The target is a bacterial group 1 truncated hemoglobin.

Target sequence: MSKTLYERIGGEPAVNAAVDIFYRKVLNDPRINRFFDNVDMEKQAAKQKAFLTMAFGGPHSYTGQDMRTGHAHLVKMGLNDSHFDAVVEDLGATLVELNVPQELINEVVAICEPTRNDVLGR

Starting minibinder sequence: MSEKEKKERRKEILKFLKKNFPEFAKHFDKIWDEYEKDGFTVDQIKFFLILGALAYKAIKIVLKSN

Structure prediction before any mutation:
Amino acid sequence: MSKTLYERIGGEPAVNAAVDIFYRKVLNDPRINRFFDNVDMEKQAAKQKAFLTMAFGGPHSYTGQDMRTGHAHLVKMGLNDSHFDAVVEDLGATLVELNVPQELINEVVAICEPTRNDVLGR
Amino acid sequence: MSEKEKKERRKEILKFLKKNFPEFAKHFDKIWDEYEKDGFTVDQIKFFLILGALAYKAIKIVLKSN
Repeated sequence: MSKTLYERIGGEPAVNAAVDIFYRKVLNDPRINRFFDNVDMEKQAAKQKAFLTMAFGGPHSYTGQDMRTGHAHLVKMGLNDSHFDAVVEDLGATLVELNVPQELINEVVAICEPTRNDVLGR
Repeated sequence: MSEKEKKERRKEILKFLKKNFPEFAKHFDKIWDEYEKDGFTVDQIKFFLILGALAYKAIKIVLKSN
């Protein structure tokens, strides 16, 4: 069998770098950062890294931890076009920082677009 | 949100993931259950799943092009 996808992307360091860059950008994006109100971001980033590791076929041993930082007024906010735009833009900027060629970044953005209506529930 | 409404929203989100991000959908129940145990809203859980799924798809596309 060929290498796992996880091994081909560089394993844990590559997943960690992508998540760290992406999450830094989304946390600094006022269009979407309120989804993270009252979230322990170190624990959320760790959960996303574990999730991506599992999806790529890598080793995983993640156990859940309480990720809230207090009694929250929990976010009750539906996703809209502005939120989707922000996520895709921040993903594209992540790939720029990772030195992905612009042609591939354009392809990623183009493949995300057909999911818009399903993501927004319309 | 009632438990009935939450179950309906969960089904819709899984349907969306299976359609658009089938590799991601394999892990849906585990990830959903962990977020729900942590007390996140359905809207937050959906948002976190979308972030992970789009990141996964982006990385796969980059690798396929190499």

All structures and binding effects described here are computed predictions, and none has been measured.

The first variant carries A55->L in helix 3 of the binder, where alanine rests against target F22 and L52. The mutation is predicted to be beneficial and enters the running best. Leucine keeps both partners and also reaches target A18 and V19, so it probably fills hydrophobic space that a methyl group leaves open.

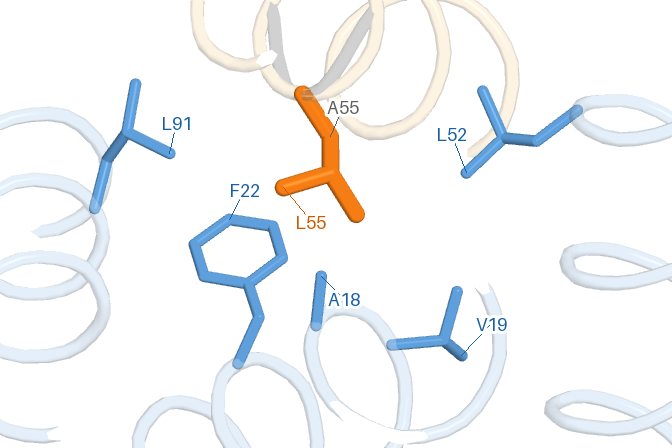
A55->L beside target A18, V19, F22 and L52, with the old side chain in gray, the new one in orange and target residues in blue. Dashes in these pictures mark polar contacts in a single prediction; some don't hold up in repeat predictions, and the text doesn't count them.

K46->F and F48->L come together in helix 3. Binder K46 lies against target L79 and hydrogen-bonds to the V119 backbone, while binder F48 contacts target F36, Q44 and Q48. The calculation disfavors the pair, and it is dropped. F46 only grazes target V119, and L48 no longer reaches target Q44. The lost hydrogen bond, the reduced packing or both could be responsible.

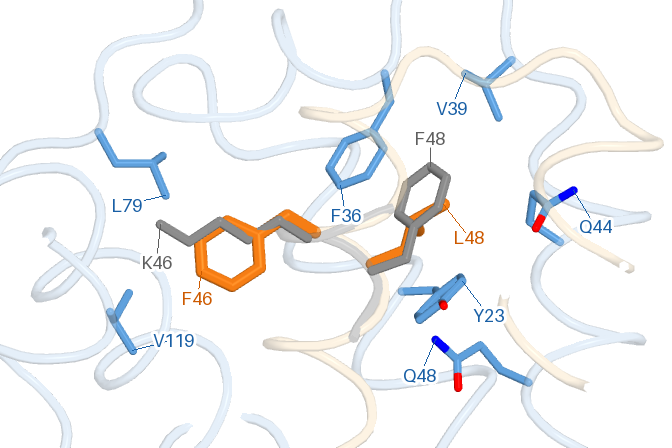
K46->F and F48->L with target F36, Q44, Q48, L79 and V119.

In helix 2, K30->Q replaces a lysine that just brushes target M54 and H60. It is predicted to be neutral, so lysine stays. Glutamine makes similarly faint contact with target M54 and Y62, which suggests that this position contributes little.

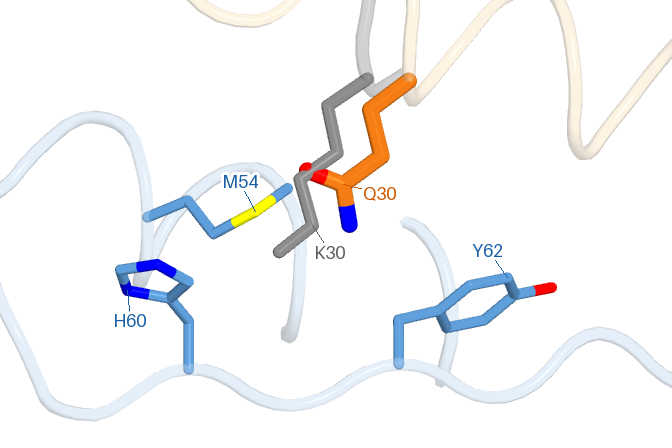
K30->Q near target M54, H60 and Y62.

The next variant combines N20->Y in helix 1 with F48->Y. The asparagine touches target T115 and hydrogen-bonds to D118, and the phenylalanine ring sits against target F36 and Q44. The computed result is about level with the running best, and neither mutation is kept. Both tyrosines preserve the old contacts, and Y48 adds a hydrogen bond to the target F35 backbone. Losses elsewhere, including the salt bridge from binder D38 to target K47, may offset that gain.

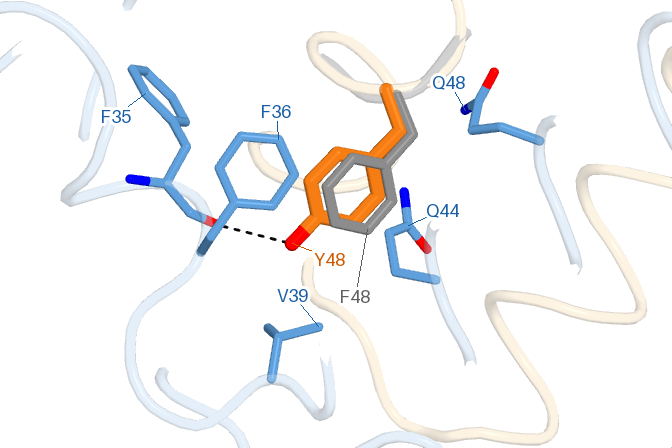
F48->Y among target F35, F36, Q44 and Q48.

D38->E lengthens a helix 2 aspartate that pairs with target K47 and touches M67, while I59->V shortens a helix 3 residue lying on target F56. Together they are predicted to be neutral and are not carried forward. E38 gives up the salt bridge but gains contact with target D66 and a backbone hydrogen bond to R68. V59 touches target I9 as well as F56. This looks like an even exchange of contacts.

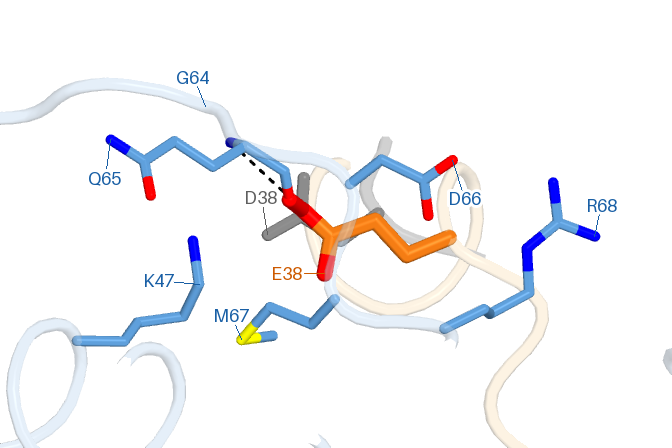
D38->E with target K47, D66, M67 and R68.

E34->K reverses the charge of a helix 2 residue resting on target F51. It comes with L51->I in helix 3, where leucine is nested among target F22, Y23, F36 and V87. This variant is predicted to be strongly deleterious and is discarded. The binder cannot be placed reliably, so there are no new contacts to interpret. A beta-branched side chain may fit the aromatic pocket poorly, and lysine may be repelled by nearby target K47, but both explanations are conjecture.

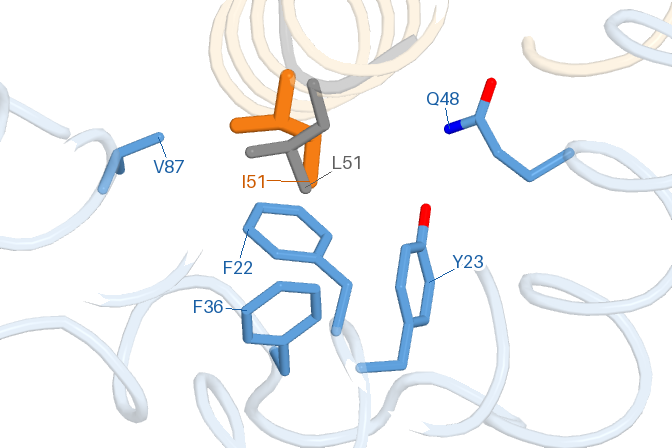
L51->I with target F22, Y23, F36 and V87.

E34->K is next paired with Y56->M in helix 3. The glutamate again starts against target F51, and the tyrosine covers target L52, A55 and F56. The combination is computed to be unfavorable, leaving the running best unchanged. K34 touches target F51 and Y62, M56 loses target L52, and binder Y35 loses its hydrogen bond to target Q48. The shared charge reversal is a plausible cost in both variants. The milder penalty here hints that L51->I does harm of its own, though neither variant isolates it.

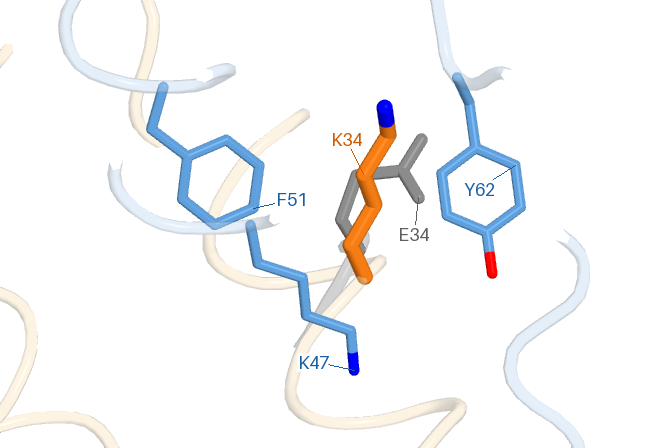
E34->K beside target K47, F51 and Y62.

K37->R alters a helix 2 residue with no steady target partner, and G52->L adds a side chain to helix 3 where glycine scarcely meets target Q48 and L52. The calculation favors this variant, and both mutations join the running best. The new leucine settles against target Q48, F51 and L52, whereas R37 only skims target Y62. Filling the gap is a likely reason, and leucine also suits a helix better than glycine, but the two mutations are not separated here.

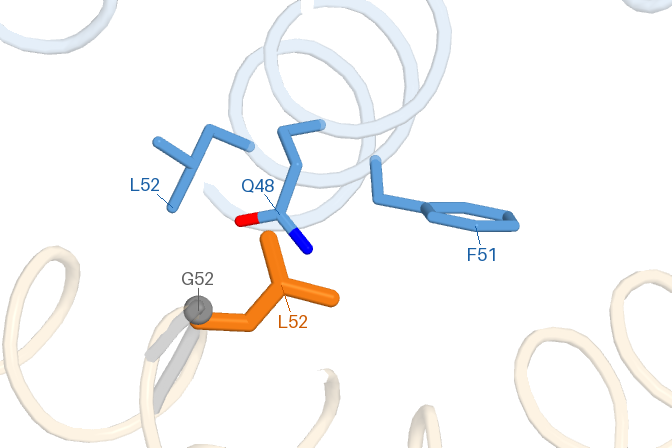
Binder G52->L facing target Q48, F51 and L52.

E34->D shortens the glutamate now touching target F51 and Y62, and L55->I reshapes the leucine on target F22 and L52. The pair is predicted to be deleterious and is set aside. D34 gains a salt bridge to target K47 and a hydrogen bond to Y62, while I55 adds target A18 and L91, so the contacts do not explain the result. One possibility is that both new residues are poorer helix formers than those they replace.

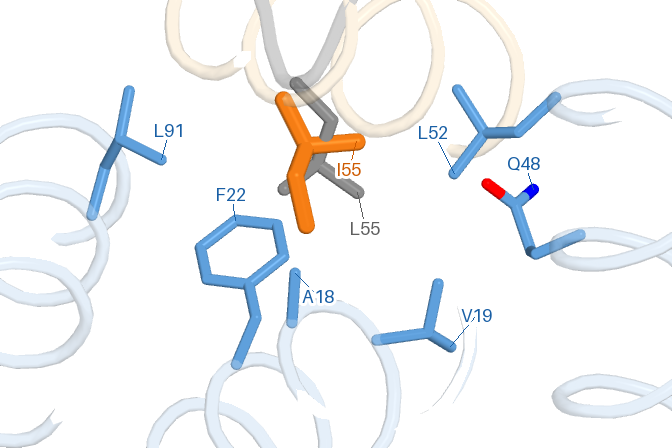
L55->I among target A18, F22, L52 and L91.

T41->S removes a methyl group in the loop between binder helices 2 and 3, where threonine leans on target L74. The calculation finds little difference, and the running best keeps threonine. Serine makes only slight contact with target L74, suggesting that the methyl group's packing is dispensable.

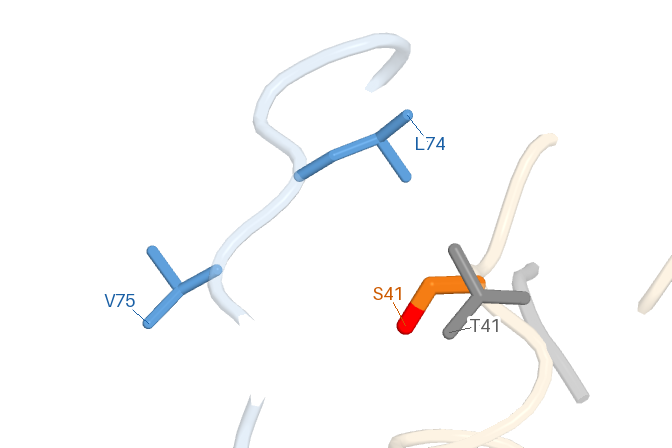
T41->S next to target L74 and V75.

K19->S removes a helix 1 lysine that forms a salt bridge with target D118, and E34->F replaces the glutamate against target F51 and Y62. This variant is disfavored by the calculation and is not kept. S19 has no lasting contact, F34 lies against target K47, Y62 and G64, and binder N20 and F21 lose their packing with target T115. Removing charges that complement the target may cost more than the added ring returns.

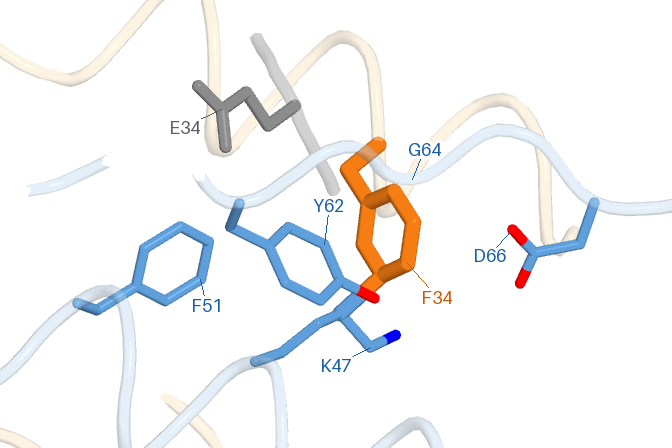
E34->F with target K47, F51, Y62 and G64.

Another variant joins F16->I in helix 1 to T41->S. The phenylalanine contacts target D118 and V119, and the threonine contacts target L74. The result is computed to be favorable and becomes the running best. I16 retains the same partners, while binder S41 and Q44 gain hydrogen bonds to the target backbone at V75 and F35, respectively. Because T41->S alone is predicted to be neutral, the gain seems to depend on F16->I, alone or with the serine. The smaller side chain may let the binder seat more comfortably.

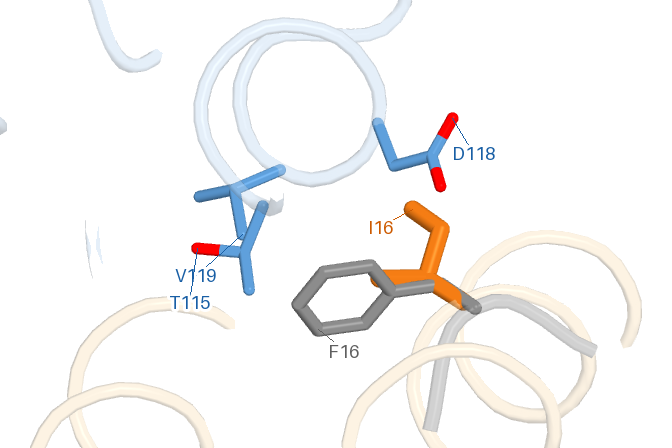
F16->I beside target T115, D118 and V119.

L51->M and A58->F both lie in helix 3, where the leucine touches target F22, Y23 and V87 and the alanine touches target L91 and V108. Their joint effect is predicted to be neutral, and neither is adopted. M51 trades target V87 for F36, and F58 extends to target L95, V109 and C112. The larger ring's extra contacts bring no net benefit, perhaps because crowding or the flexible methionine cancels them.

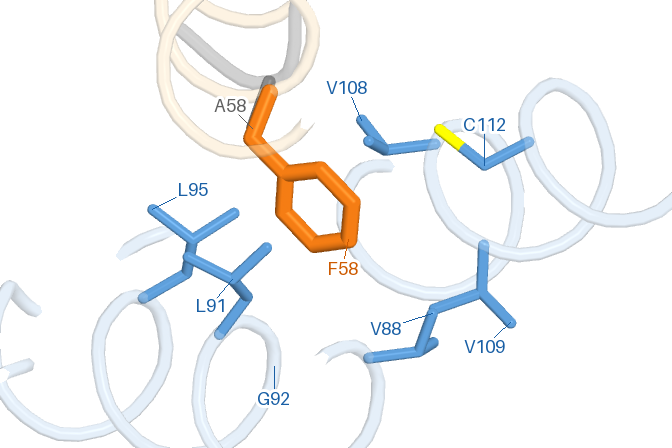
A58->F among target L91, L95, V108, V109 and C112.

I16->F and R37->K restore two starting residues. In the running best, the isoleucine rests on target D118 and V119, and the arginine has no consistent partner. The reversal is predicted to be deleterious, so I16 and R37 remain. F16 touches the same residues as isoleucine, and K37 barely reaches target G64. Taken with the earlier F16->I variant, this points to a better fit for isoleucine, although the contacts do not show why and a role for arginine cannot be excluded.

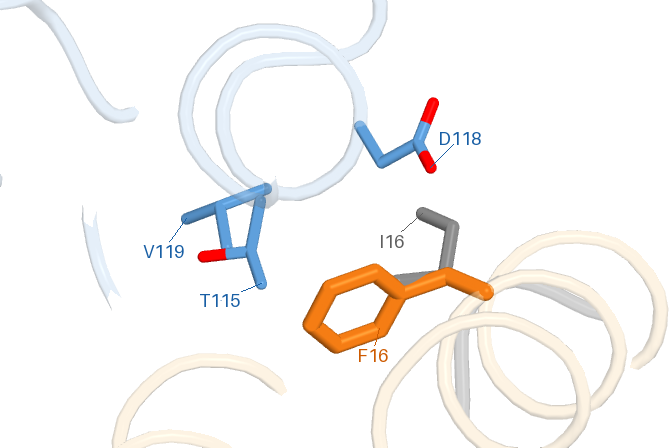
I16->F beside target T115, D118 and V119.

N20->Y now comes with L54->Y in helix 3. The asparagine contacts target T115 and D118, and the leucine contacts target C112. The pair is favored by the calculation and is carried forward. Y54 spans target F84, V87 and C112 and hydrogen-bonds to T115. Y20 keeps the old contacts and adds packing and a hydrogen bond to the backbone at target P114. Tyrosine plausibly suits position 54 by offering a ring to the hydrophobic pocket and a hydroxyl to its polar edge. The earlier neutral variant containing N20->Y hints that Y54 matters more, but neither is tested alone.

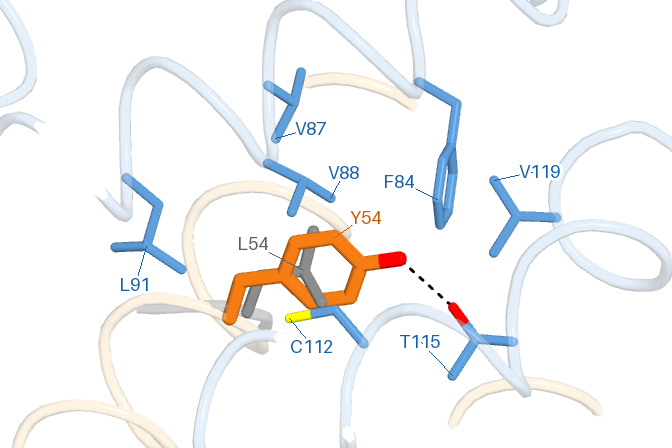
L54->Y with target F84, V87, C112 and T115.

Y56->F removes the hydroxyl from the binder ring lying over target A55 and F56. The mutation is computed to be neutral, and tyrosine is retained. Phenylalanine holds the same contacts, so the ring appears to do the work here.

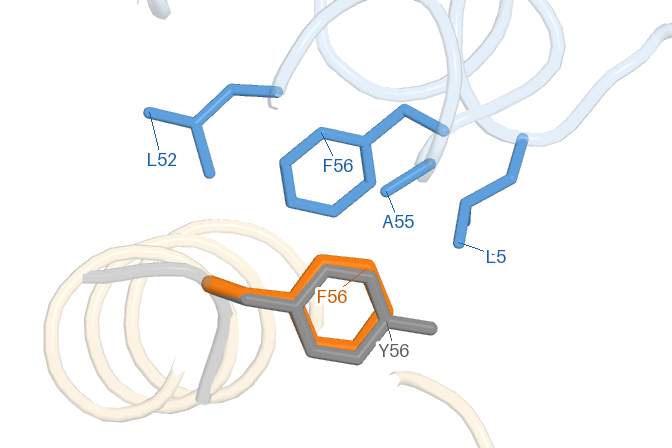
Binder Y56->F near target L5, L52, A55 and F56.

F47->Q and Y54->F change two aromatic residues of helix 3. Binder F47 is surrounded by target I32, F35, F36, L79 and V87, and binder Y54 contacts target F84, V87, C112 and T115. The calculation disfavors the variant, and both mutations are dropped. Q47 holds on to target L79 alone, while F54 keeps its packing but cannot hydrogen-bond to target T115. Placing a polar amide in a hydrophobic cluster is probably costly, though the lost hydroxyl may also count.

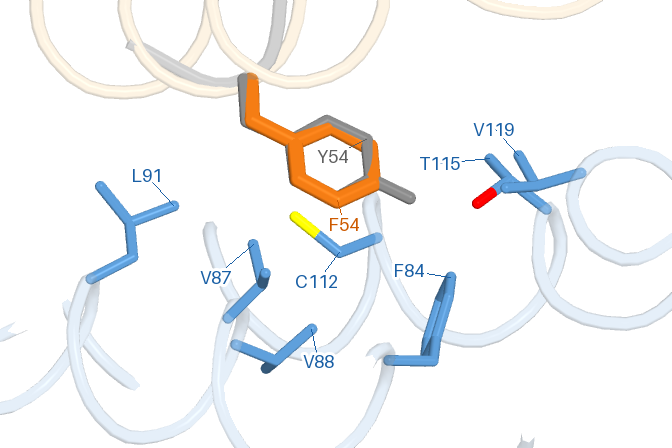
Y54->F with target F84, V87, C112 and T115.

The best design overall carries F16->I, N20->Y, K37->R, T41->S, G52->L, L54->Y and A55->L. It is computed to be far more favorable than the start, and its interface is predicted with confidence.

Final sequence: MSEKEKKERRKEILKILKKYFPEFAKHFDKIWDEYERDGFSVDQIKFFLILLAYLYKAIKIVLKSN

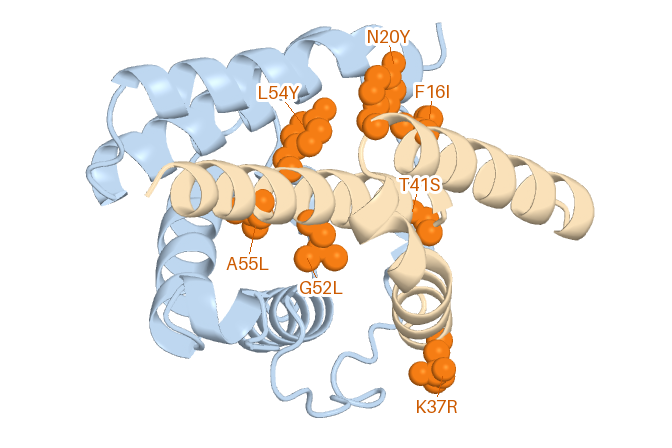
The final complex, with the target in pale blue, the binder in pale orange and side chains that differ from the start as orange spheres.

The predictions favor a binder whose helix 3 fills the target's hydrophobic surface. That means phenylalanine at binder position 47 for the cluster around target F35 and F36, and leucines at 51, 52 and 55 for the region lined by target F22, Y23, F51 and L52. It also means tyrosine at 54, reaching target F84 and T115, and aromatic rings at binder 48 and 56, where a hydroxyl seems optional. Extra bulk does not always help, as the variant with phenylalanine at 58 shows no predicted gain.

Around this core, the favored design sets binder I16, K19 and Y20 against the target stretch from P114 to V119, and keeps acidic binder E34 and D38 near target K47. Binder positions 30 and 41 tolerate the small polar substitutions tried. The calculation argues against a polar residue at 47, isoleucine at 51 or 55, loss of the ring at 48 or 56, and replacement of binder K19, E34 or K46. Each of these cautions rests on paired mutations, so it is less certain for any one position.